The target is a HicB family protein from the Patescibacteria group, possibly a single domain of it. The binder is a 112-residue nanobody, numbered sequentially along its chain rather than by an antibody scheme.

Target sequence: MRKYKNTLQKGSVRYVVFKENDVWYAAGLEFNIVESGDTPQEAILLLFESLSGYVESAKKIKSRPNILNQTTNDEYETMWQNSQKDKEQTKNIFSSGILNMNQILQGLPVPA

Starting nanobody: EVQLVESGGGLVQAGGSLRLSCVASGITVGNAVLAWYRQPPGNERDWVATIMGGLEIYADSVKGRFTVSRDNAKNTLYLQMNSLEPEDTATYYCWDYDYNIWGQGTLVTVSS

Backbone model:
């Protein structure tokens, strides 16, 4: 049974936004993509652009599903698990959540 | 020119609710990457929430209590704030990512 969570048509990517050494980071777990910024929203916006570009590139070359279902980094996995527990105890994790593949494929809106 | 104007702030008791509005001109809210920030008295501006495409991203401190949304017909961004706590006291700003434009802010005071 070869069922991947993520395919080019469906799935989701978990993310965490955290601060480390006065730099903001945003990590997308299933793609092992990490971006940084001067602010948390900059980091998450750059992450979203990178996730969108990654999936777009995978579609162009018709990549196998494994690149969308990578083994997650233990550190980011721990952060995500902790963020799902008690909100008051996630002092170094600023934001976490799930981005679905439809949202990733749409990309950021373009200003008129 | 791009302008953002916040309104809806005021005095509210702890546990109460309040909805902020940010009316935009010079951009189309449905096509924009928009955010809410807040600046507590004597502190730096903190990110609250971002809306981009069909995606809403929240700081963990407000997740579950605050909801960002938009009304494309009115070209308006909203922040619905529920279960307000005294630490939510701040001047709330809306912000446009692409133009790096801030509104003038609206004061929210949460009394115990």
């Amino acid at each position: 049974m070869r069922k991947y969570k993520n395919t080019l048509q469906k799935g989701s990517v978990r993310y965490v936004v955290f601060k480390e050494n006065d730099v903001w980071y945003a990590a997308g777990l299933e793609f092992n993509i990490v971006e940084s910024g001067d602010t948390p929203q900059e980091a998450i916006l750059l992450l979203f652009e990178s996730l969108s570009g990654y999936v777009e590139s995978a579609k162009k070359i018709k990549s196998r599903p494994n690149i969308l279902n990578q083994t997650t980094n233990d550190e980011y996995e721990t952060m995500w698990q902790n963020s799902q527990k008690d909100k008051e105890q996630t002092k170094n994790i600023f934001s976490s959540g799930i981005l679905n593949m439809n949202q990733i494929l749409q990309g950021l809106p373009v200003p008129a | 020119e791009v302008q953002l104007v916040e309104s809806g702030g005021g005095l509210v008791q702890a546990g109460g609710s309040l909805r902020l509005s940010c009316v935009a001109s010079g951009i189309t809210v449905g096509n924009a990457v928009l955010a809410w920030y807040r600046q507590p008295p004597g502190n730096e501006r903190d990110w609250v929430a971002t809306i981009m495409g069909g995606l809403e991203i929240y700081a963990d401190s407000v997740k579950g209590r605050f909801t960002v949304s938009r009304d494309n017909a009115k070209n308006t961004l909203y922040l619905q704030m529920n279960s307000l706590e005294p630490e939510d006291t701040a001047t709330y700003y809306c912000w446009d990512y692409d133009y790096n434009i801030w509104g003038q802010g609206t004061l929210v005071t949460v009394s115990s």

The site on the target is largely nonpolar. It spans a helix carrying Q41, I44, L45 and F48, strands bearing Y15, F94 and L99, a helical stretch around Q103, and the tail from G107 to P111. All structures and effects on binding described here come from computation, not experiment. Each round modifies the template, the best design up to that point, which at first is the starting nanobody.

## Round 1: positions 55, 57, 58 and 97

L55→Y, I57→Y, Y58→W and Y97→N together lower predicted affinity. In the template, binder L55 lies against target F48, L99 and Q103, and binder I57 against target Y15 and I44. Tyrosines may crowd these spots, while asparagine gives up the ring that covers target L45. The variant cannot be placed reliably, so these explanations are inferences.

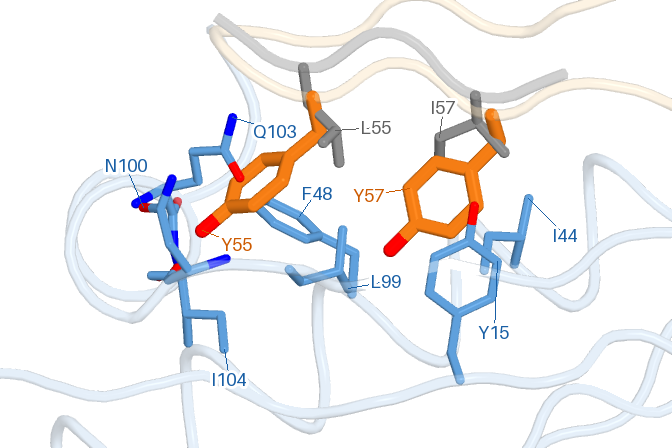
I57→Y and L55→Y overlaid on the template's pose near target Y15, I44 and F48, with old side chains gray, new ones orange and target residues blue. The close-ups each come from a single predicted structure, whose polar contacts are dashed; the text goes by what most predictions agree on, which may be fewer bonds.

## Round 2: positions 31, 50, 52 and 53

With N31→L, T50→H, M52→E and G53→M, predicted affinity is lower. Three of the original residues only graze the target, but binder M52 nestles among target L45, F48 and L108. Burying a carboxylate there would probably be costly, although the uncertain pose prevents blaming any one replacement.

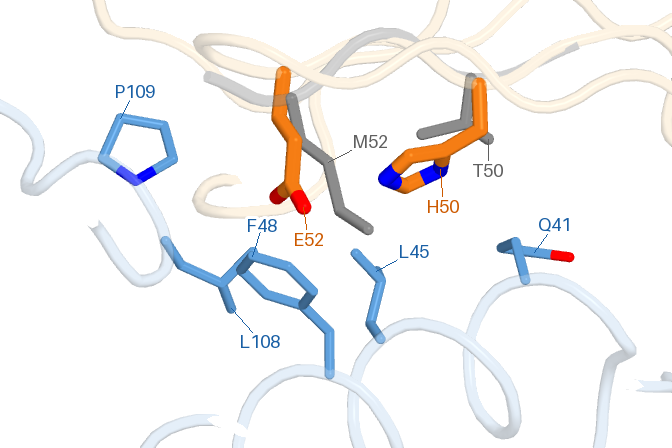
M52→E and T50→H overlaid on the template's pose beside target Q41, L45 and F48.

## Round 3: positions 33, 58 and 97

V33→K, Y58→E and Y97→I also give lower predicted affinity. Binder V33 ordinarily touches target L45 and P109, neither of which can offset a lysine's charge. Binder Y58 hydrogen-bonds to target S95 through its backbone, which glutamate could in principle still do. No dependable model shows what survives.

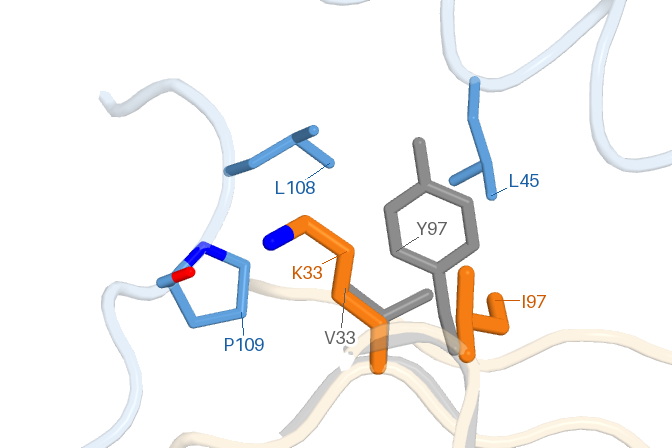
V33→K and Y97→I overlaid on the template's pose near target L45, L108 and P109.

## Round 4: positions 32, 59, 97 and 98

Predicted affinity falls with A32→P, A59→F, Y97→F and D98→N. The last two are conservative changes to residues facing target L45 and P111. The others are more drastic: proline constrains the CDR1 backbone, and phenylalanine adds bulk where binder A59 already meets target F94. Either could be disruptive, but the binding geometry is unresolved.

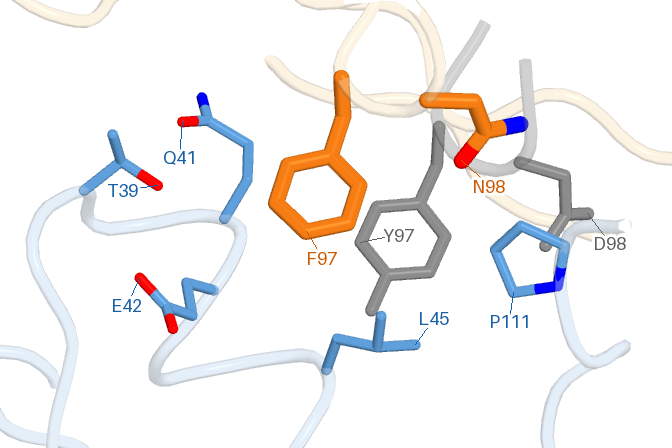
Y97→F and D98→N with target Q41, L45 and P111.

## Round 5: positions 31, 52, 53 and 55

The combination N31→I, M52→H, G53→D and L55→V has lower predicted affinity and no trustworthy pose. Binder M52 and L55 both contact target F48 in the template. A polar ring at one position, a shorter side chain at the other and a charge between them plausibly spoil that hydrophobic cover.

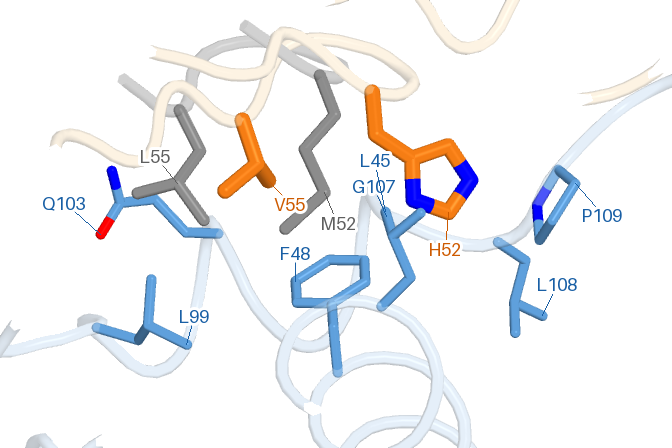
M52→H and L55→V with target L45, F48, L99 and L108.

## Round 6: positions 31, 33 and 52

After N31→F, V33→I and M52→T, predicted affinity is below the template's. Binder V33 and M52 share target L45. Isoleucine enlarges the first and threonine brings a hydroxyl to the second, while phenylalanine replaces a residue that just brushes target P109 and V110. The fit may suffer, though the complex is too uncertain to show where.

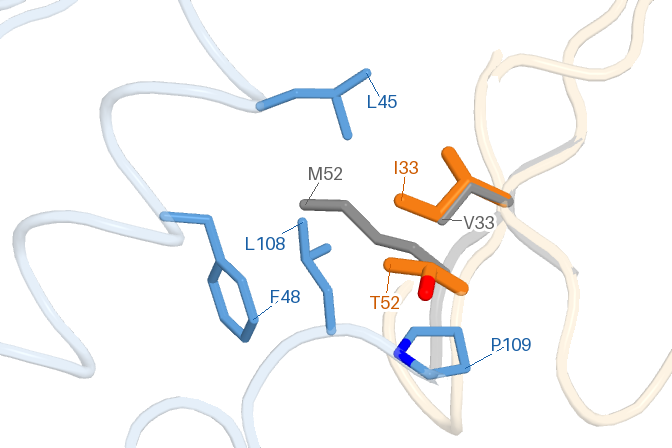
M52→T and V33→I overlaid on the template's pose near target L45, F48 and P109.

## Round 7: positions 53, 55, 57 and 58

G53→V, L55→F, I57→R and Y58→W reduce predicted affinity. Arginine puts a long, charged side chain where binder I57 rests on target Y15 and I44, and phenylalanine needs more room beside target F48. Both are reasonable suspects, but neither can be checked without a settled pose.

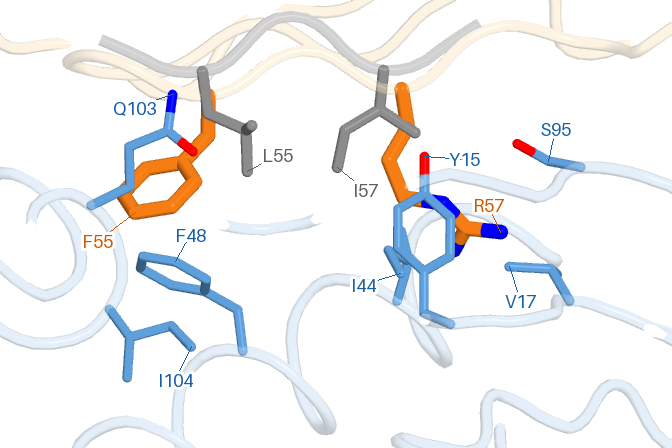
I57→R and L55→F overlaid on the template's pose among target Y15, I44 and F48.

## Round 8: positions 54, 58 and 98

G54→D, Y58→W and D98→E leave predicted affinity about the same, and the template is kept. Binder W58 retains the backbone hydrogen bond to target S95, and binder E98 still meets target P111. The hydrogen bonds from binder 54 to target Q103 and from binder Y37 to target Q41 disappear, suggesting that neither is essential. Y58→W is tolerated here, so it is unlikely to explain rounds 1 and 7 alone.

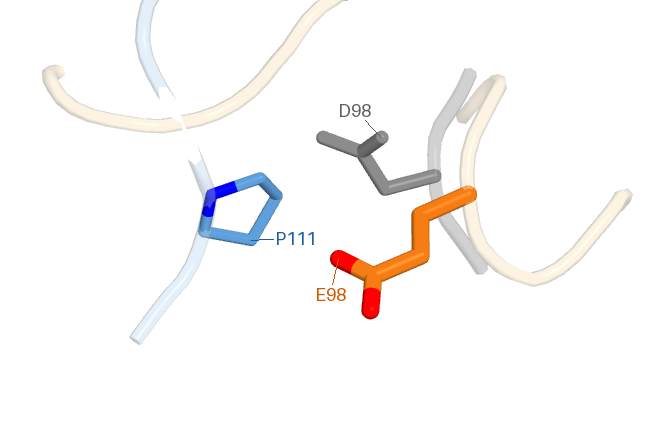
D98→E beside target P111.

## Round 9: positions 31, 33 and 55

Lower predicted affinity follows N31→Y, V33→D and L55→F. Aspartate would have to shed water to occupy binder V33's place against target L45 and P109, with no charged partner in return. That is a plausible penalty, but two new aromatic rings come with it, and the variant's position on the target is unclear.

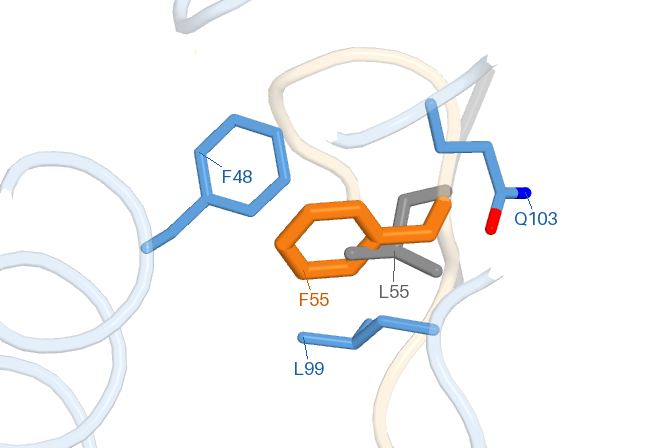
L55→F overlaid on the template's pose near target F48, L99 and Q103.

## Round 10: positions 33, 53, 58 and 98

For V33→F, G53→I, Y58→S and D98→I, predicted affinity drops. Nonpolar side chains might seem suited to target L45, P109 and P111, which the template touches through positions 33 and 98. Shape matters too, however, and a ring may not fit valine's space. The modelling offers no firm arrangement to test this.

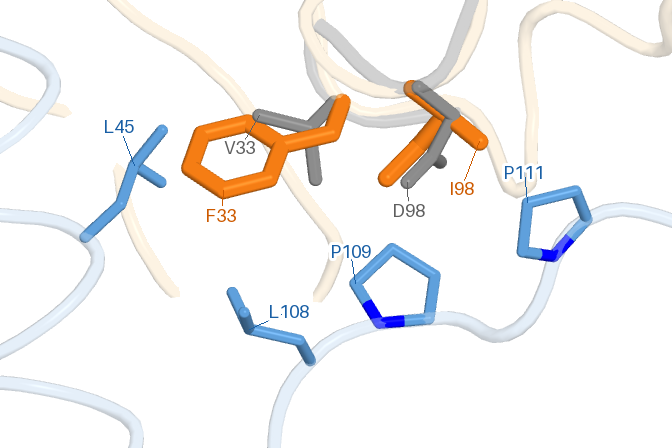
D98→I and V33→F overlaid on the template's pose near target L45, P109 and P111.

## Round 11: positions 32, 34, 52 and 54

A32→G, L34→M, M52→I and G54→N yield lower predicted affinity, with the docking left in doubt. Isoleucine stays hydrophobic beside target L45 and F48, and asparagine keeps the backbone that bonds to target Q103. Binder A32 and L34 have little or no contact with the target, so the contacts do not explain this result.

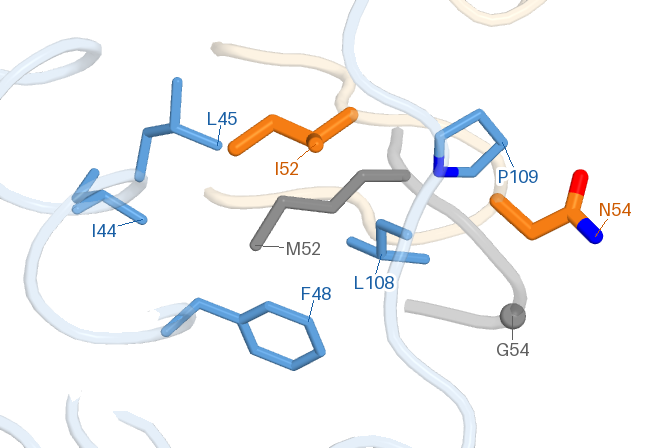
M52→I and G54→N with target L45, F48 and L108.

## Round 12: positions 57, 95 and 97

Predicted affinity is lower with I57→Y, W95→N and Y97→T. The template rests binder W95 on target Q41 and binder Y97 on target L45. Small polar side chains probably leave that helix less covered, and tyrosine may crowd target I44. The variant has no credible pose to confirm either idea.

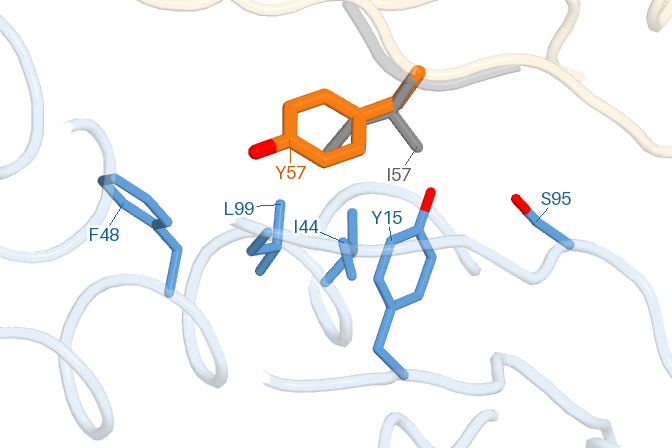
I57→Y overlaid on the template's pose near target Y15, I44 and F48.

## Round 13: positions 35, 55 and 98

A35→F, L55→I and D98→K make predicted affinity much higher, and this variant becomes the template. Binder A35 had no consistent contact, whereas F35 reaches target Q41, apparently filling unused space. Binder I55 keeps target F48 and L99, leaves Q103, and adds Y15 and I44. Binder K98 trades target P111 for P109 and V110, perhaps through the nonpolar part of its side chain.

The whole pose shifts as well. Binder V33 exchanges target L45 for L108, binder I57 gains target Q41, and binder K63 hydrogen-bonds to the backbone of target F94. Binder Y37 loses its bond to target Q41, and binder W47 leaves target S95. The gain cannot be assigned to a single replacement.

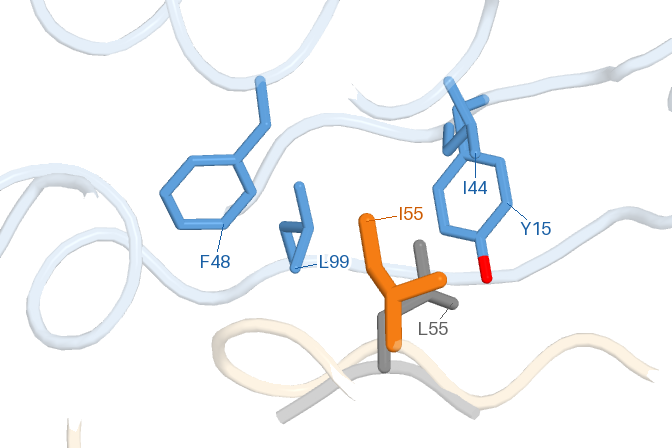
L55→I with target Y15, I44, F48 and L99, the old binder overlaid on the new pose.

## Round 14: positions 52, 53, 54 and 56

With M52→V, G53→M, G54→N and E56→S, predicted affinity is much higher, and all four are carried into the template. Binder G53 only skimmed target F48 and L108; M53 settles among target F48, L99, Q103, G107 and L108, a mostly nonpolar hollow suited to a flexible side chain. Binder V52 keeps target L45 and swaps L108 for F48.

Binder N54 turns a glancing contact into hydrogen bonds, one to the backbone of target I98 and one from its own backbone to target Q103. Position 56 stays clear of the target. Binder V33 and F35 both pick up target L45, while binder I55 loses target I44.

G53→M and G54→N also appear in rounds 2 and 11, where predicted affinity falls, so context seems to matter. The smaller V52 may make room for M53, or the shifted pose may accommodate it.

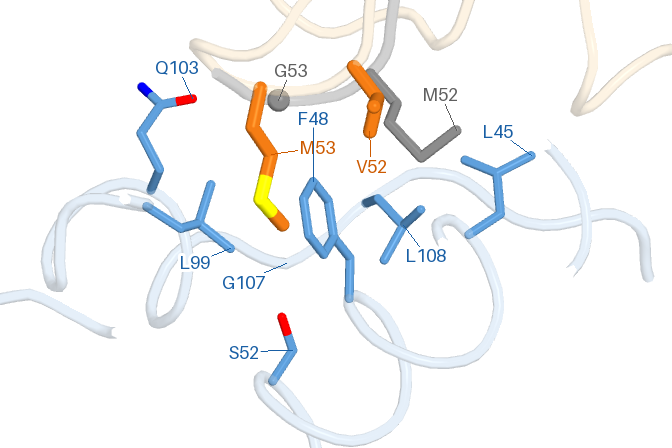
G53→M and M52→V among target L45, F48, L99, Q103 and L108.

## Round 15: positions 31, 55 and 58

N31→Y, I55→W and Y58→R send predicted affinity far lower, and the template stands. Binder N31 and Y58 are peripheral, but I55 sits against target Y15 and F48, where tryptophan is probably too large. Every variant with an aromatic residue at 55 has lower predicted affinity, though each carries other replacements and none is placed with certainty.

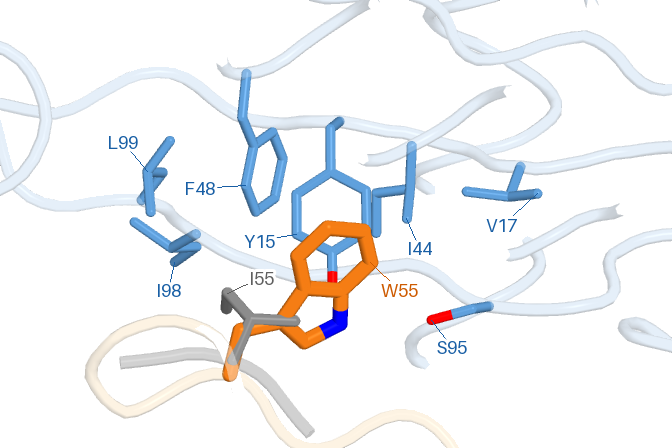
I55→W overlaid on the template's pose near target Y15, F48 and L99.

## Round 16: positions 33, 53, 55 and 98

V33→I, M53→G, I55→L and K98→E leave predicted affinity much lower. Glycine removes the side chain lodged between target F48, L99 and L108, probably the main loss. The other replacements may disturb contacts with target L45, Y15 and the tail, but no reliable pose emerges to separate their effects.

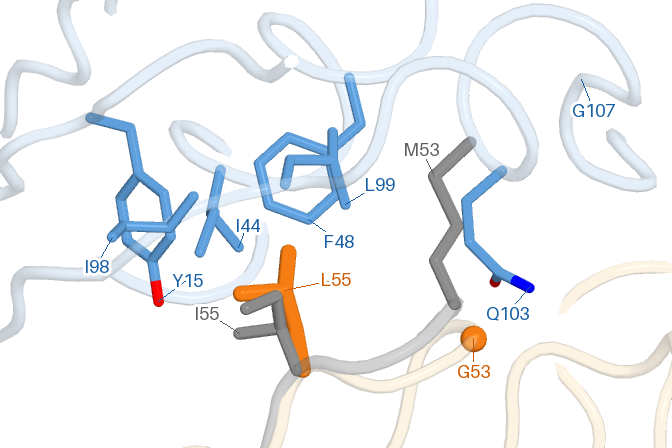
I55→L and M53→G overlaid on the template's pose near target Y15, F48, L99 and Q103.

## What the predictions favor

The best design is the round 14 template, carrying A35→F, M52→V, G53→M, G54→N, L55→I, E56→S and D98→K. Its interface is modelled with confidence, and its predicted affinity is far higher than the starting nanobody's.

Final nanobody: EVQLVESGGGLVQAGGSLRLSCVASGITVGNAVLFWYRQPPGNERDWVATIVMNISIYADSVKGRFTVSRDNAKNTLYLQMNSLEPEDTATYYCWDYKYNIWGQGTLVTVSS

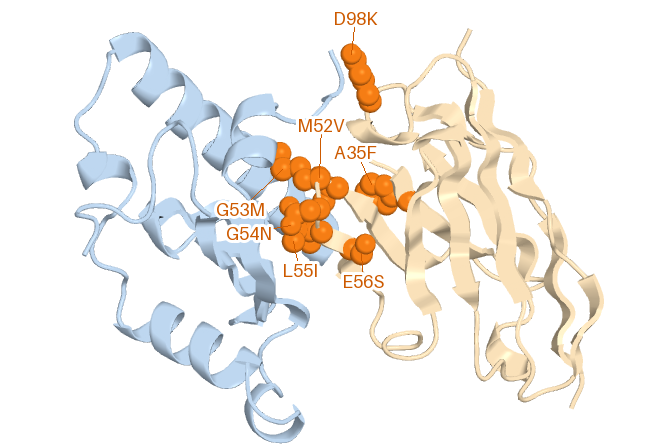
The final complex, with the target pale blue, the binder pale orange and side chains that differ from the start as orange spheres.

The predictions favor closely fitted hydrophobic cover over target L45 and F48. That means compact, branched side chains at binder 33, 52, 55 and 57, a methionine at 53 reaching target L99 and L108, and aromatic rings at 35, 47 and 97 along the target helix. Polar residues serve the edges: binder N54 bonds to target I98 and Q103, binder K63 bonds to the backbone of target F94, and binder K98 lies along target P109 and V110.

The predictions argue against charge at binder 33, 52 or 57, aromatic bulk at 33, 55 or 57, and stripping the rings from 95 and 97 or the side chain from 53. Every replacement was tried in a group, so these preferences are best supported as a combination.